# Minibinder variants against an antitoxin Xre-like helix-turn-helix protein

The target was an antitoxin Xre-like helix-turn-helix domain-containing protein from Gammaproteobacteria.

Target sequence: MSATLQVAAFSKDQCTTGLRAAVNILDKWQATTEQACRILRISRSTHARAKLRNADWSVSLDPDQMQRISFILNIHAALRLIFDNPENTYGFPGMPNHNEFFNGRSPLEVMAQGDMISLYETFRRIDSLRGAQW

Starting binder sequence: VSDDDDAADDDTEILELMDGETLLFILRQGYAAAGTPLTEEDAARIMRETLRDLDPSTRLARSLRALLRAM

Structure prediction before any mutation:
Amino acid sequence: MSATLQVAAFSKDQCTTGLRAAVNILDKWQATTEQACRILRISRSTHARAKLRNADWSVSLDPDQMQRISFILNIHAALRLIFDNPENTYGFPGMPNHNEFFNGRSPLEVMAQGDMISLYETFRRIDSLRGAQW
Amino acid sequence: VSDDDDAADDDTEILELMDGETLLFILRQGYAAAGTPLTEEDAARIMRETLRDLDPSTRLARSLRALLRAM
Repeated sequence: MSATLQVAAFSKDQCTTGLRAAVNILDKWQATTEQACRILRISRSTHARAKLRNADWSVSLDPDQMQRISFILNIHAALRLIFDNPENTYGFPGMPNHNEFFNGRSPLEVMAQGDMISLYETFRRIDSLRGAQW
Repeated sequence: VSDDDDAADDDTEILELMDGETLLFILRQGYAAAGTPLTEEDAARIMRETLRDLDPSTRLARSLRALLRAM
């Protein structure tokens, strides 16, 4: 049974637009191609296609990939609630962070380890800033 | 230098390529994984903040405004 608990069935259009959003967010965070591919578990060719402004392709992604995309979009949404300006919103993930979890690494470096737990914990820590600091 | 329309490169908001229902659907996946449902209040806050910086003519901006009106 089950089956897993998360079951959201994403259409091909939702996978494509979510991936394009996540890849472009990672680009704004200044992730390298290697980092972005490890974070999202996509190939270099898929990454390159998702960065093109041309919208004439589509992709199906598995639930793990969509969960990774979801964390990236959620982190970005949280950062927009925390910061007023794009320099901080897009810059924060690349900055070394001295919180105990990040321990001097940037959030991007931690996420680029590629495991799901690193993404999940990064999201939780950043999302908590919305309530803890202001 | 100035002959193409992609000079707009305000692709700073890459979320503009999706509609608001898709954005919320994806966001809810992350909150579900964290064990805390996305509240209507937080969803509205995220939608309003996203709208603040969007070009109002984009698909995302139009759909987010419609969602907020329906709430």

Nothing was measured experimentally; every structure and outcome here is a computed prediction.

1. Replacing I with L at position 14 and G with I at position 30 gave a far poorer predicted binder than the start, which remained the working design. Binder I14 had rested against target A21, N24 and I25, and the backbone of G30 had hydrogen-bonded to target S70. The variant could not be placed reliably. A branched side chain may not fit where glycine came so close, but the two replacements were not separated.

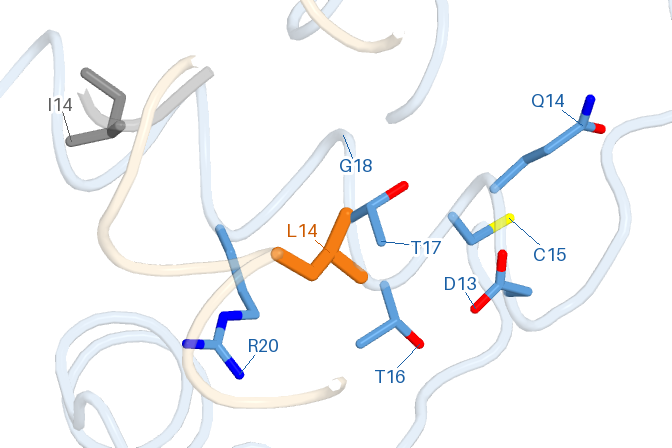
I to L at position 14, laid onto the earlier pose near target Q14, T17 and R20, with the old side chain gray, the new one orange and target residues blue. In every panel, a dashed line is a polar contact in that particular model; the text goes by what most predictions agree on, which may be fewer bonds.

2. D to W at position 11 left predicted affinity about the same. The aspartate, in the binder's first helix, had no consistent partner, whereas the tryptophan lay against target I25, H76 and R80. Binder Q29 also gained contacts with target Q67 and S70, while binder D53 stopped packing against target R80. The added contacts brought no net benefit, and D11 was retained.

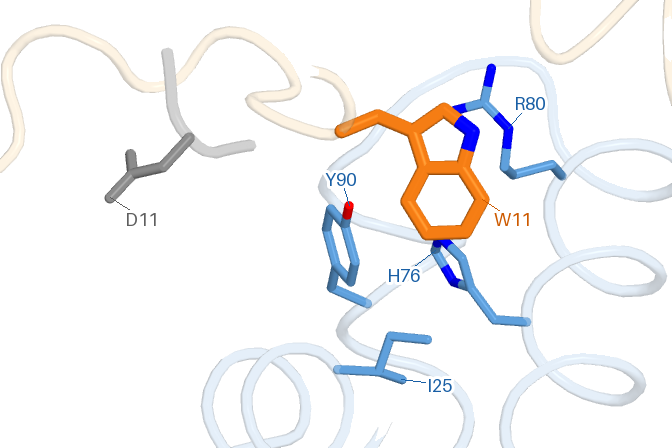
D to W at position 11 beside target I25, H76 and R80, with the old binder laid onto the new pose.

3. With L to M at position 15 and I to Y at position 26, the variant was predicted to bind far worse and was dropped. Binder L15 had only grazed target A21, but I26, in the second helix, had nestled among target F10, M66, S70 and L73. No dependable binding arrangement emerged. Tyrosine may be too large for that mostly nonpolar site, although an effect of M15 could not be excluded.

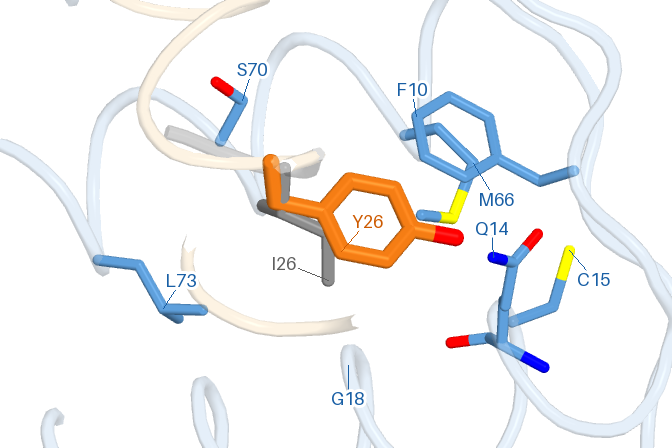
I to Y at position 26, laid onto the earlier pose among target F10, M66, S70 and L73.

4. Predicted affinity decreased with L to V at position 27, so leucine stayed. It had packed against target L73 and N74 from the second helix, with a backbone hydrogen bond to N74. The variant's position on the target was uncertain. Valine is shorter and less favorable in a helix, and either property might account for the loss.

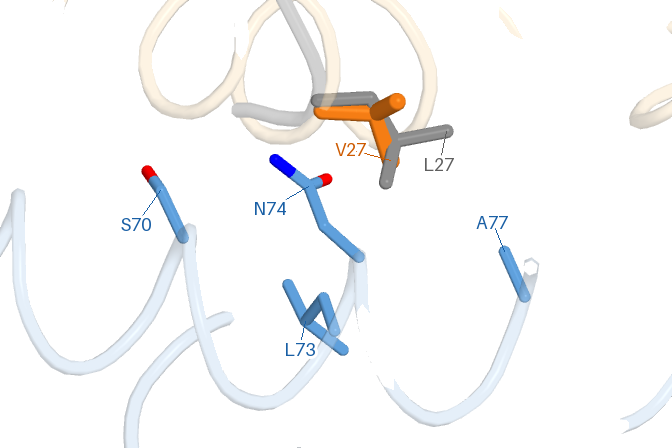
L to V at position 27, with target S70, L73, N74 and A77.

5. L to Y at position 15 gave a far better predicted binder, which became the working design. Where leucine had just brushed target A21 from the first helix, tyrosine packed against it. Binder D10 also gained a salt bridge to target K28, while binder I14 lost contact with target N24. The larger ring probably filled space that leucine had left open.

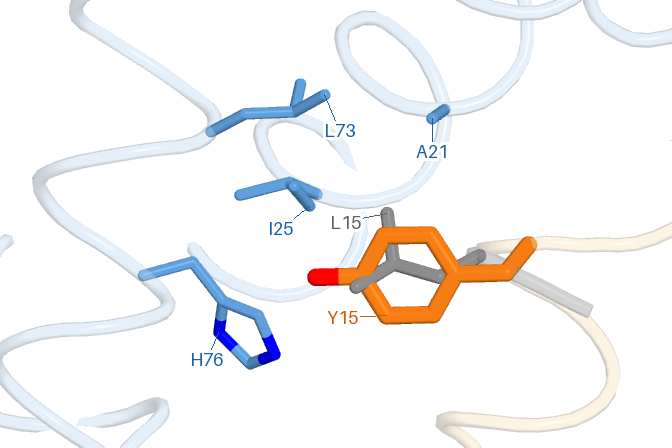
L to Y at position 15, with target A21, I25, L73 and H76.

6. I to S at position 26 made binding far less likely, by the model, and was not kept. Isoleucine had sat against target M66, S70 and L73, its backbone hydrogen-bonded to S70. With serine, the binder shifted and this position met target M116 instead. Binder D10 and D11 lost their links to target K28, H76 and R80. A small polar side chain apparently could not replace the hydrophobic anchor.

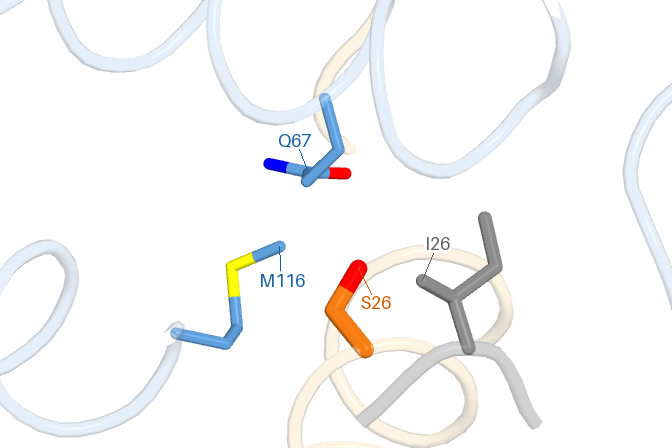
I to S at position 26 near target Q67 and M116, with the old binder laid onto the new pose.

7. The variant combining Q to H at position 29 with I to W at position 46 was predicted to bind far worse and was set aside. Binder Q29 had touched target F10 and S70; histidine kept F10 and hydrogen-bonded to target Q67. In the third helix, I46 had packed against target A77 and L81, which tryptophan scarcely contacted. A poor fit of the bulky ring is plausible, but neither replacement was tested alone.

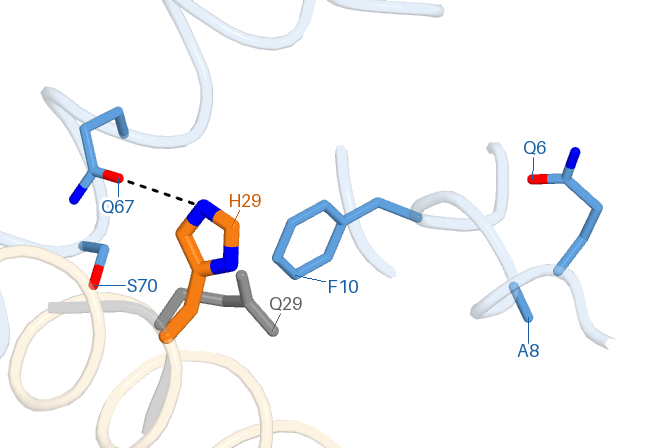
Q to H at position 29, with target F10, Q67 and S70.

8. E to N at position 16 made little difference to predicted affinity, and the glutamate stayed. This loop residue traded a salt bridge with target R53 for a hydrogen bond to the same arginine. The backbone of binder I14 gained a hydrogen bond to target N24, while binder D11 lost one to target H76. A neutral polar partner seemed to serve about as well as a charged one.

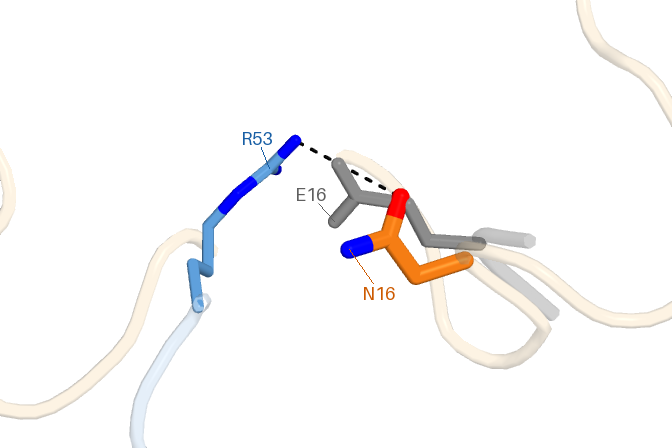
E to N at position 16, with target R53.

9. After I to V at position 46, predicted affinity decreased, and the working design kept isoleucine. Binder I46 had reached both target A77 and L81, whereas valine, one carbon smaller, reached only A77. Binder A34 gained a contact with target Y120. The smaller side chain may have filled the space beside the third helix less well.

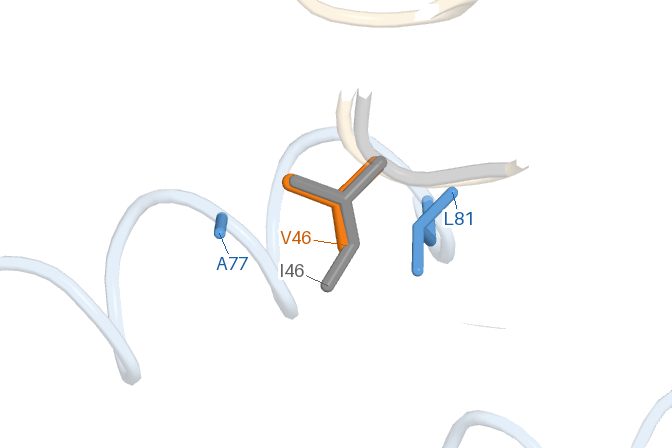
I to V at position 46, with target A77 and L81.

10. M to Y at position 18 produced a far poorer predicted binder and was discarded. Methionine, in the loop between the first two helices, had lain against target T17. The model found no trustworthy placement for the variant, so its contacts could not be read. A rigid ring may be hard to accommodate where a flexible chain had fitted.

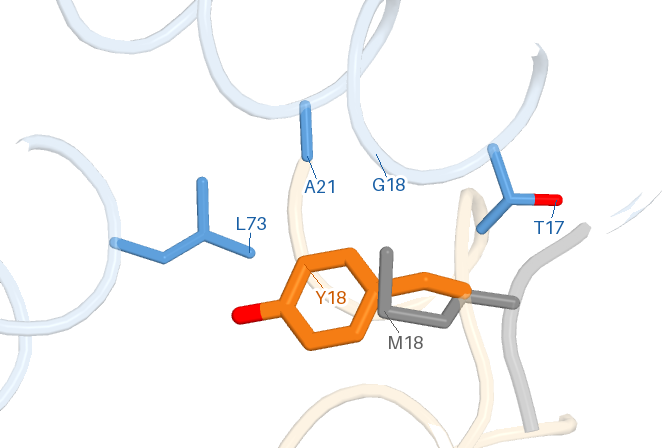
M to Y at position 18, with target T17, G18, A21 and L73.

11. With L to G at position 17, the variant was predicted to bind better and became the working design. Both residues made only glancing contact with target T17, so local packing did not explain the gain. Binder Y15 acquired a hydrogen bond to target H76 as D11 lost its own, and binder E49 lost a backbone hydrogen bond to target R80. Glycine may have let the loop adopt a more comfortable shape.

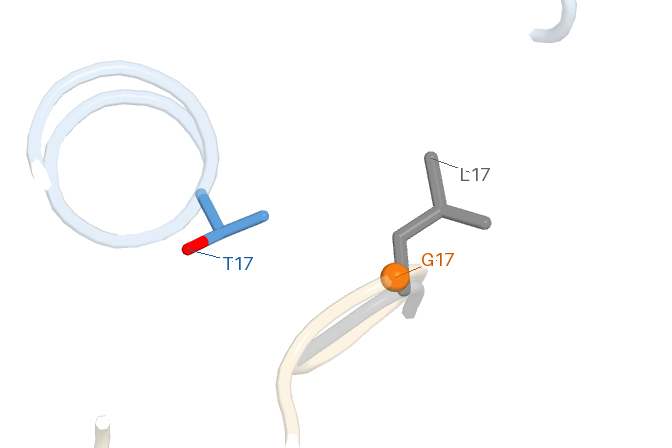
L to G at position 17, with target T17.

12. Predicted affinity was essentially unchanged by D to A at position 10 together with Q to R at position 29, and neither was adopted. Binder position 10 only skimmed target K28 before and after. Arginine kept the glutamine's contact with target F10, touched target S70, and hydrogen-bonded to the backbone of target A8 in place of a bond to Q67. The bond from binder Y15 to target H76 was lost.

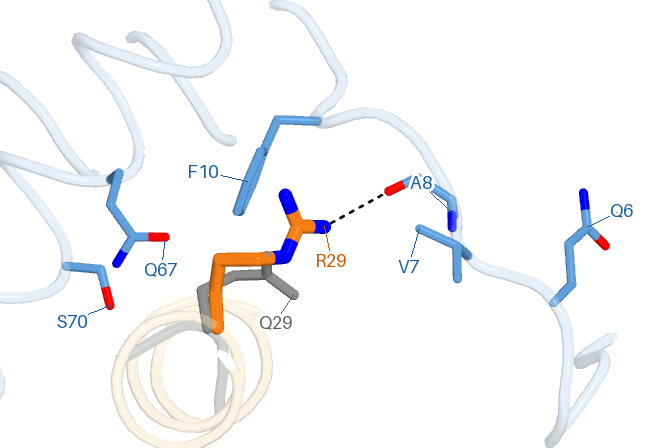
Q to R at position 29, with target A8, F10, Q67 and S70.

13. Pairing M to T at position 18 with G to T at position 30 left the variant far less likely to bind, by the model, and both were rejected. Binder T18 lost the methionine's contact with target T17. Where glycine had made only a backbone bond to target S70, T30 hydrogen-bonded to target S70 and N74 and pressed against F71, N74 and F123. Meanwhile, the binder's first helix lost links to target R53, H76 and Y90. Lost loop packing, crowding at position 30 or both could have been responsible.

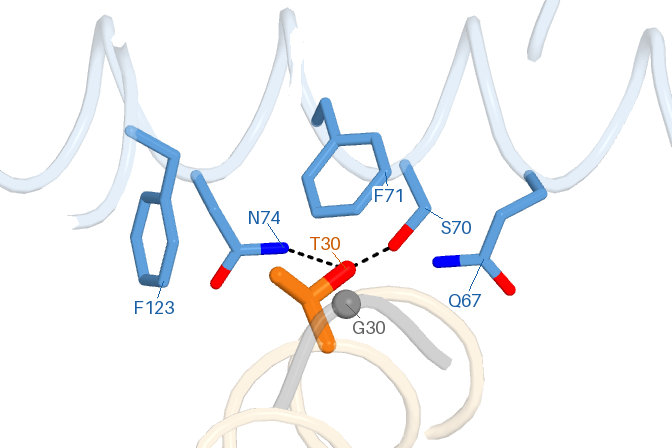
G to T at position 30, with target S70, F71, N74 and F123.

14. I to L at position 14 plus I to V at position 46 yielded a poorer predicted binder, so the working design stood. Binder L14 kept target I25 and K28 but exchanged A21 and Y90 for N24. Binder V46 touched target A77 and L81, where isoleucine now touched only A77. Valine alone had been unfavorable in variant 9 and may have contributed again, though contact with L81 could not explain both results.

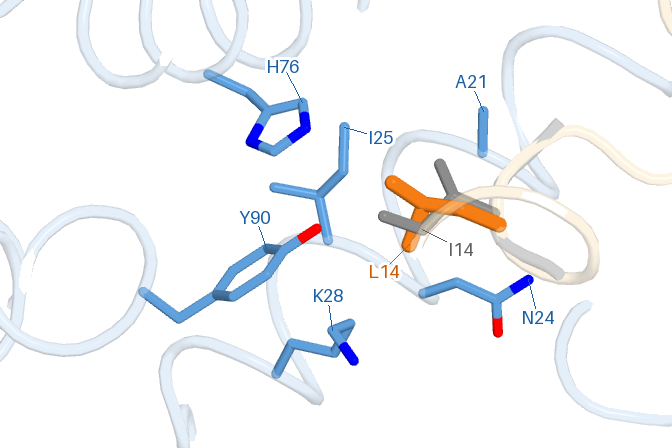
I to L at position 14, with target A21, N24, I25, K28 and Y90.

15. With F to A at position 25 and D to H at position 53, predicted affinity increased, and both entered the working design. Phenylalanine had packed against target F10 and Q14, while alanine hardly reached F10. Histidine still lay against target R80 but lacked the aspartate's salt bridge. Binder D9 now paired with that arginine, binder A8 and D9 met target P86, and binder I46 lost target A77. The new contacts near the binder's N terminus may have helped, but neither replacement could be credited alone.

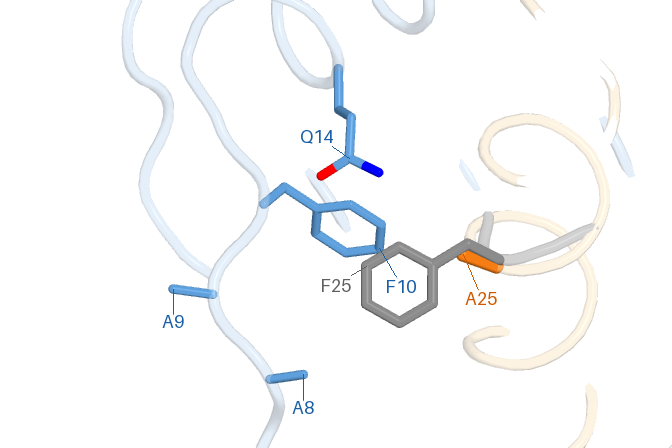
F to A at position 25, with target F10 and Q14.

16. The variant with A to S at position 25 and R to A at position 45 was predicted to bind about as well and was not carried forward. Serine, like alanine, stayed at the fringe of target F10. Removing binder R45 relieved a close approach to the like-charged target R130 but gave up packing against target W134, leaving only a faint contact with L81. Binder T22 also lost its hydrogen bond to target Q14. These effects may have cancelled.

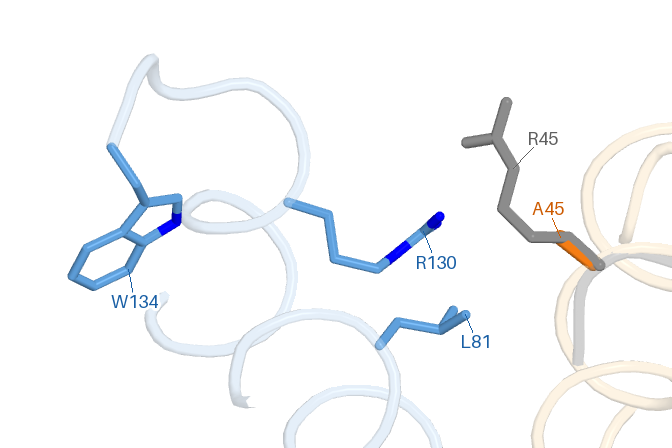
R to A at position 45, with target L81, R130 and W134.

17. D to Y at position 9 left the variant about as likely to bind, by the model, and D9 was kept. This loop aspartate had formed a salt bridge and a backbone hydrogen bond with target R80 and had touched target P86. Tyrosine found no lasting partner, and binder A8 also lost P86. Binder D10 took up a salt bridge with R80, and the backbone of binder E13 bonded to target N24, which may have compensated.

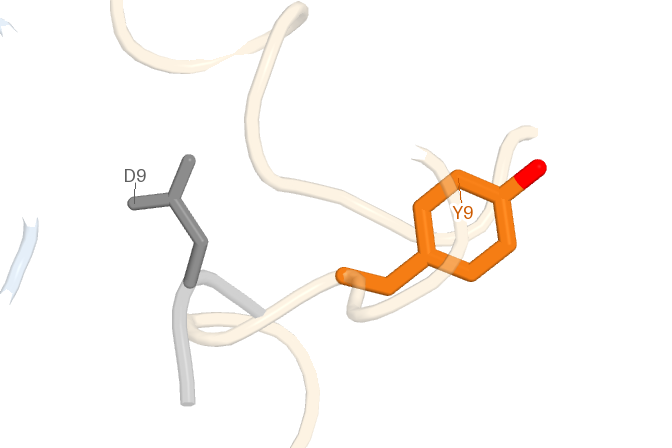
D to Y at position 9, with the old binder laid onto the new pose and no target residue near enough to draw.

The best design overall was variant 15, a far better predicted binder than the start, with a confidently modelled interface. It carried L to Y at position 15, L to G at position 17, F to A at position 25 and D to H at position 53.

Final binder sequence: VSDDDDAADDDTEIYEGMDGETLLAILRQGYAAAGTPLTEEDAARIMRETLRHLDPSTRLARSLRALLRAM

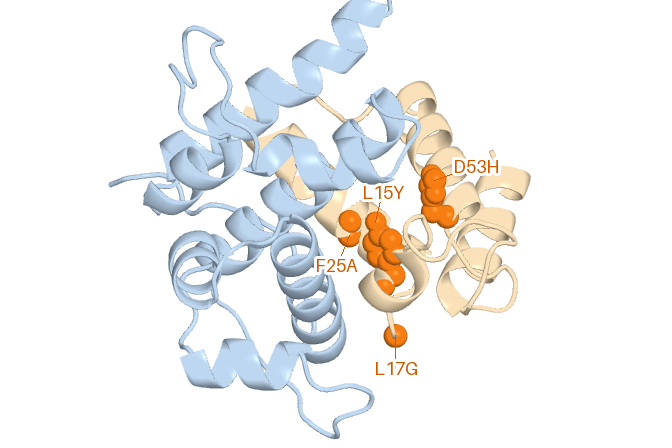
The final complex, with the target pale blue, the binder pale orange and side chains that differ from the start as orange spheres.

The predictions favored a closely fitted second helix, with binder I26 against target F10, M66, S70 and L73, and binder L27 against target L73 and N74. These aliphatic side chains were preferred to serine at 26 and valine at 27. Glycine appeared safest at binder position 30, although larger residues were tried only in pairs. Elsewhere in the binder, the model favored an aromatic tyrosine at 15 beside target A21 and H76, glycine at loop position 17, flexible methionine over tyrosine at 18, and isoleucine over valine at 46. A25 and H53 were favored as a pair, while Y26 and W46 each appeared only in a far poorer double variant.

Around this core, acidic binder residues faced target R53, R80 and R130, and binder Y31, which was never varied, contacted target N74, F123 and R130. Binder positions 9, 11 and 16 each tolerated losing their charge. Overall, the predictions favored preserving the size and shape of the central hydrophobic side chains over adding bulk or polar contacts at the edges.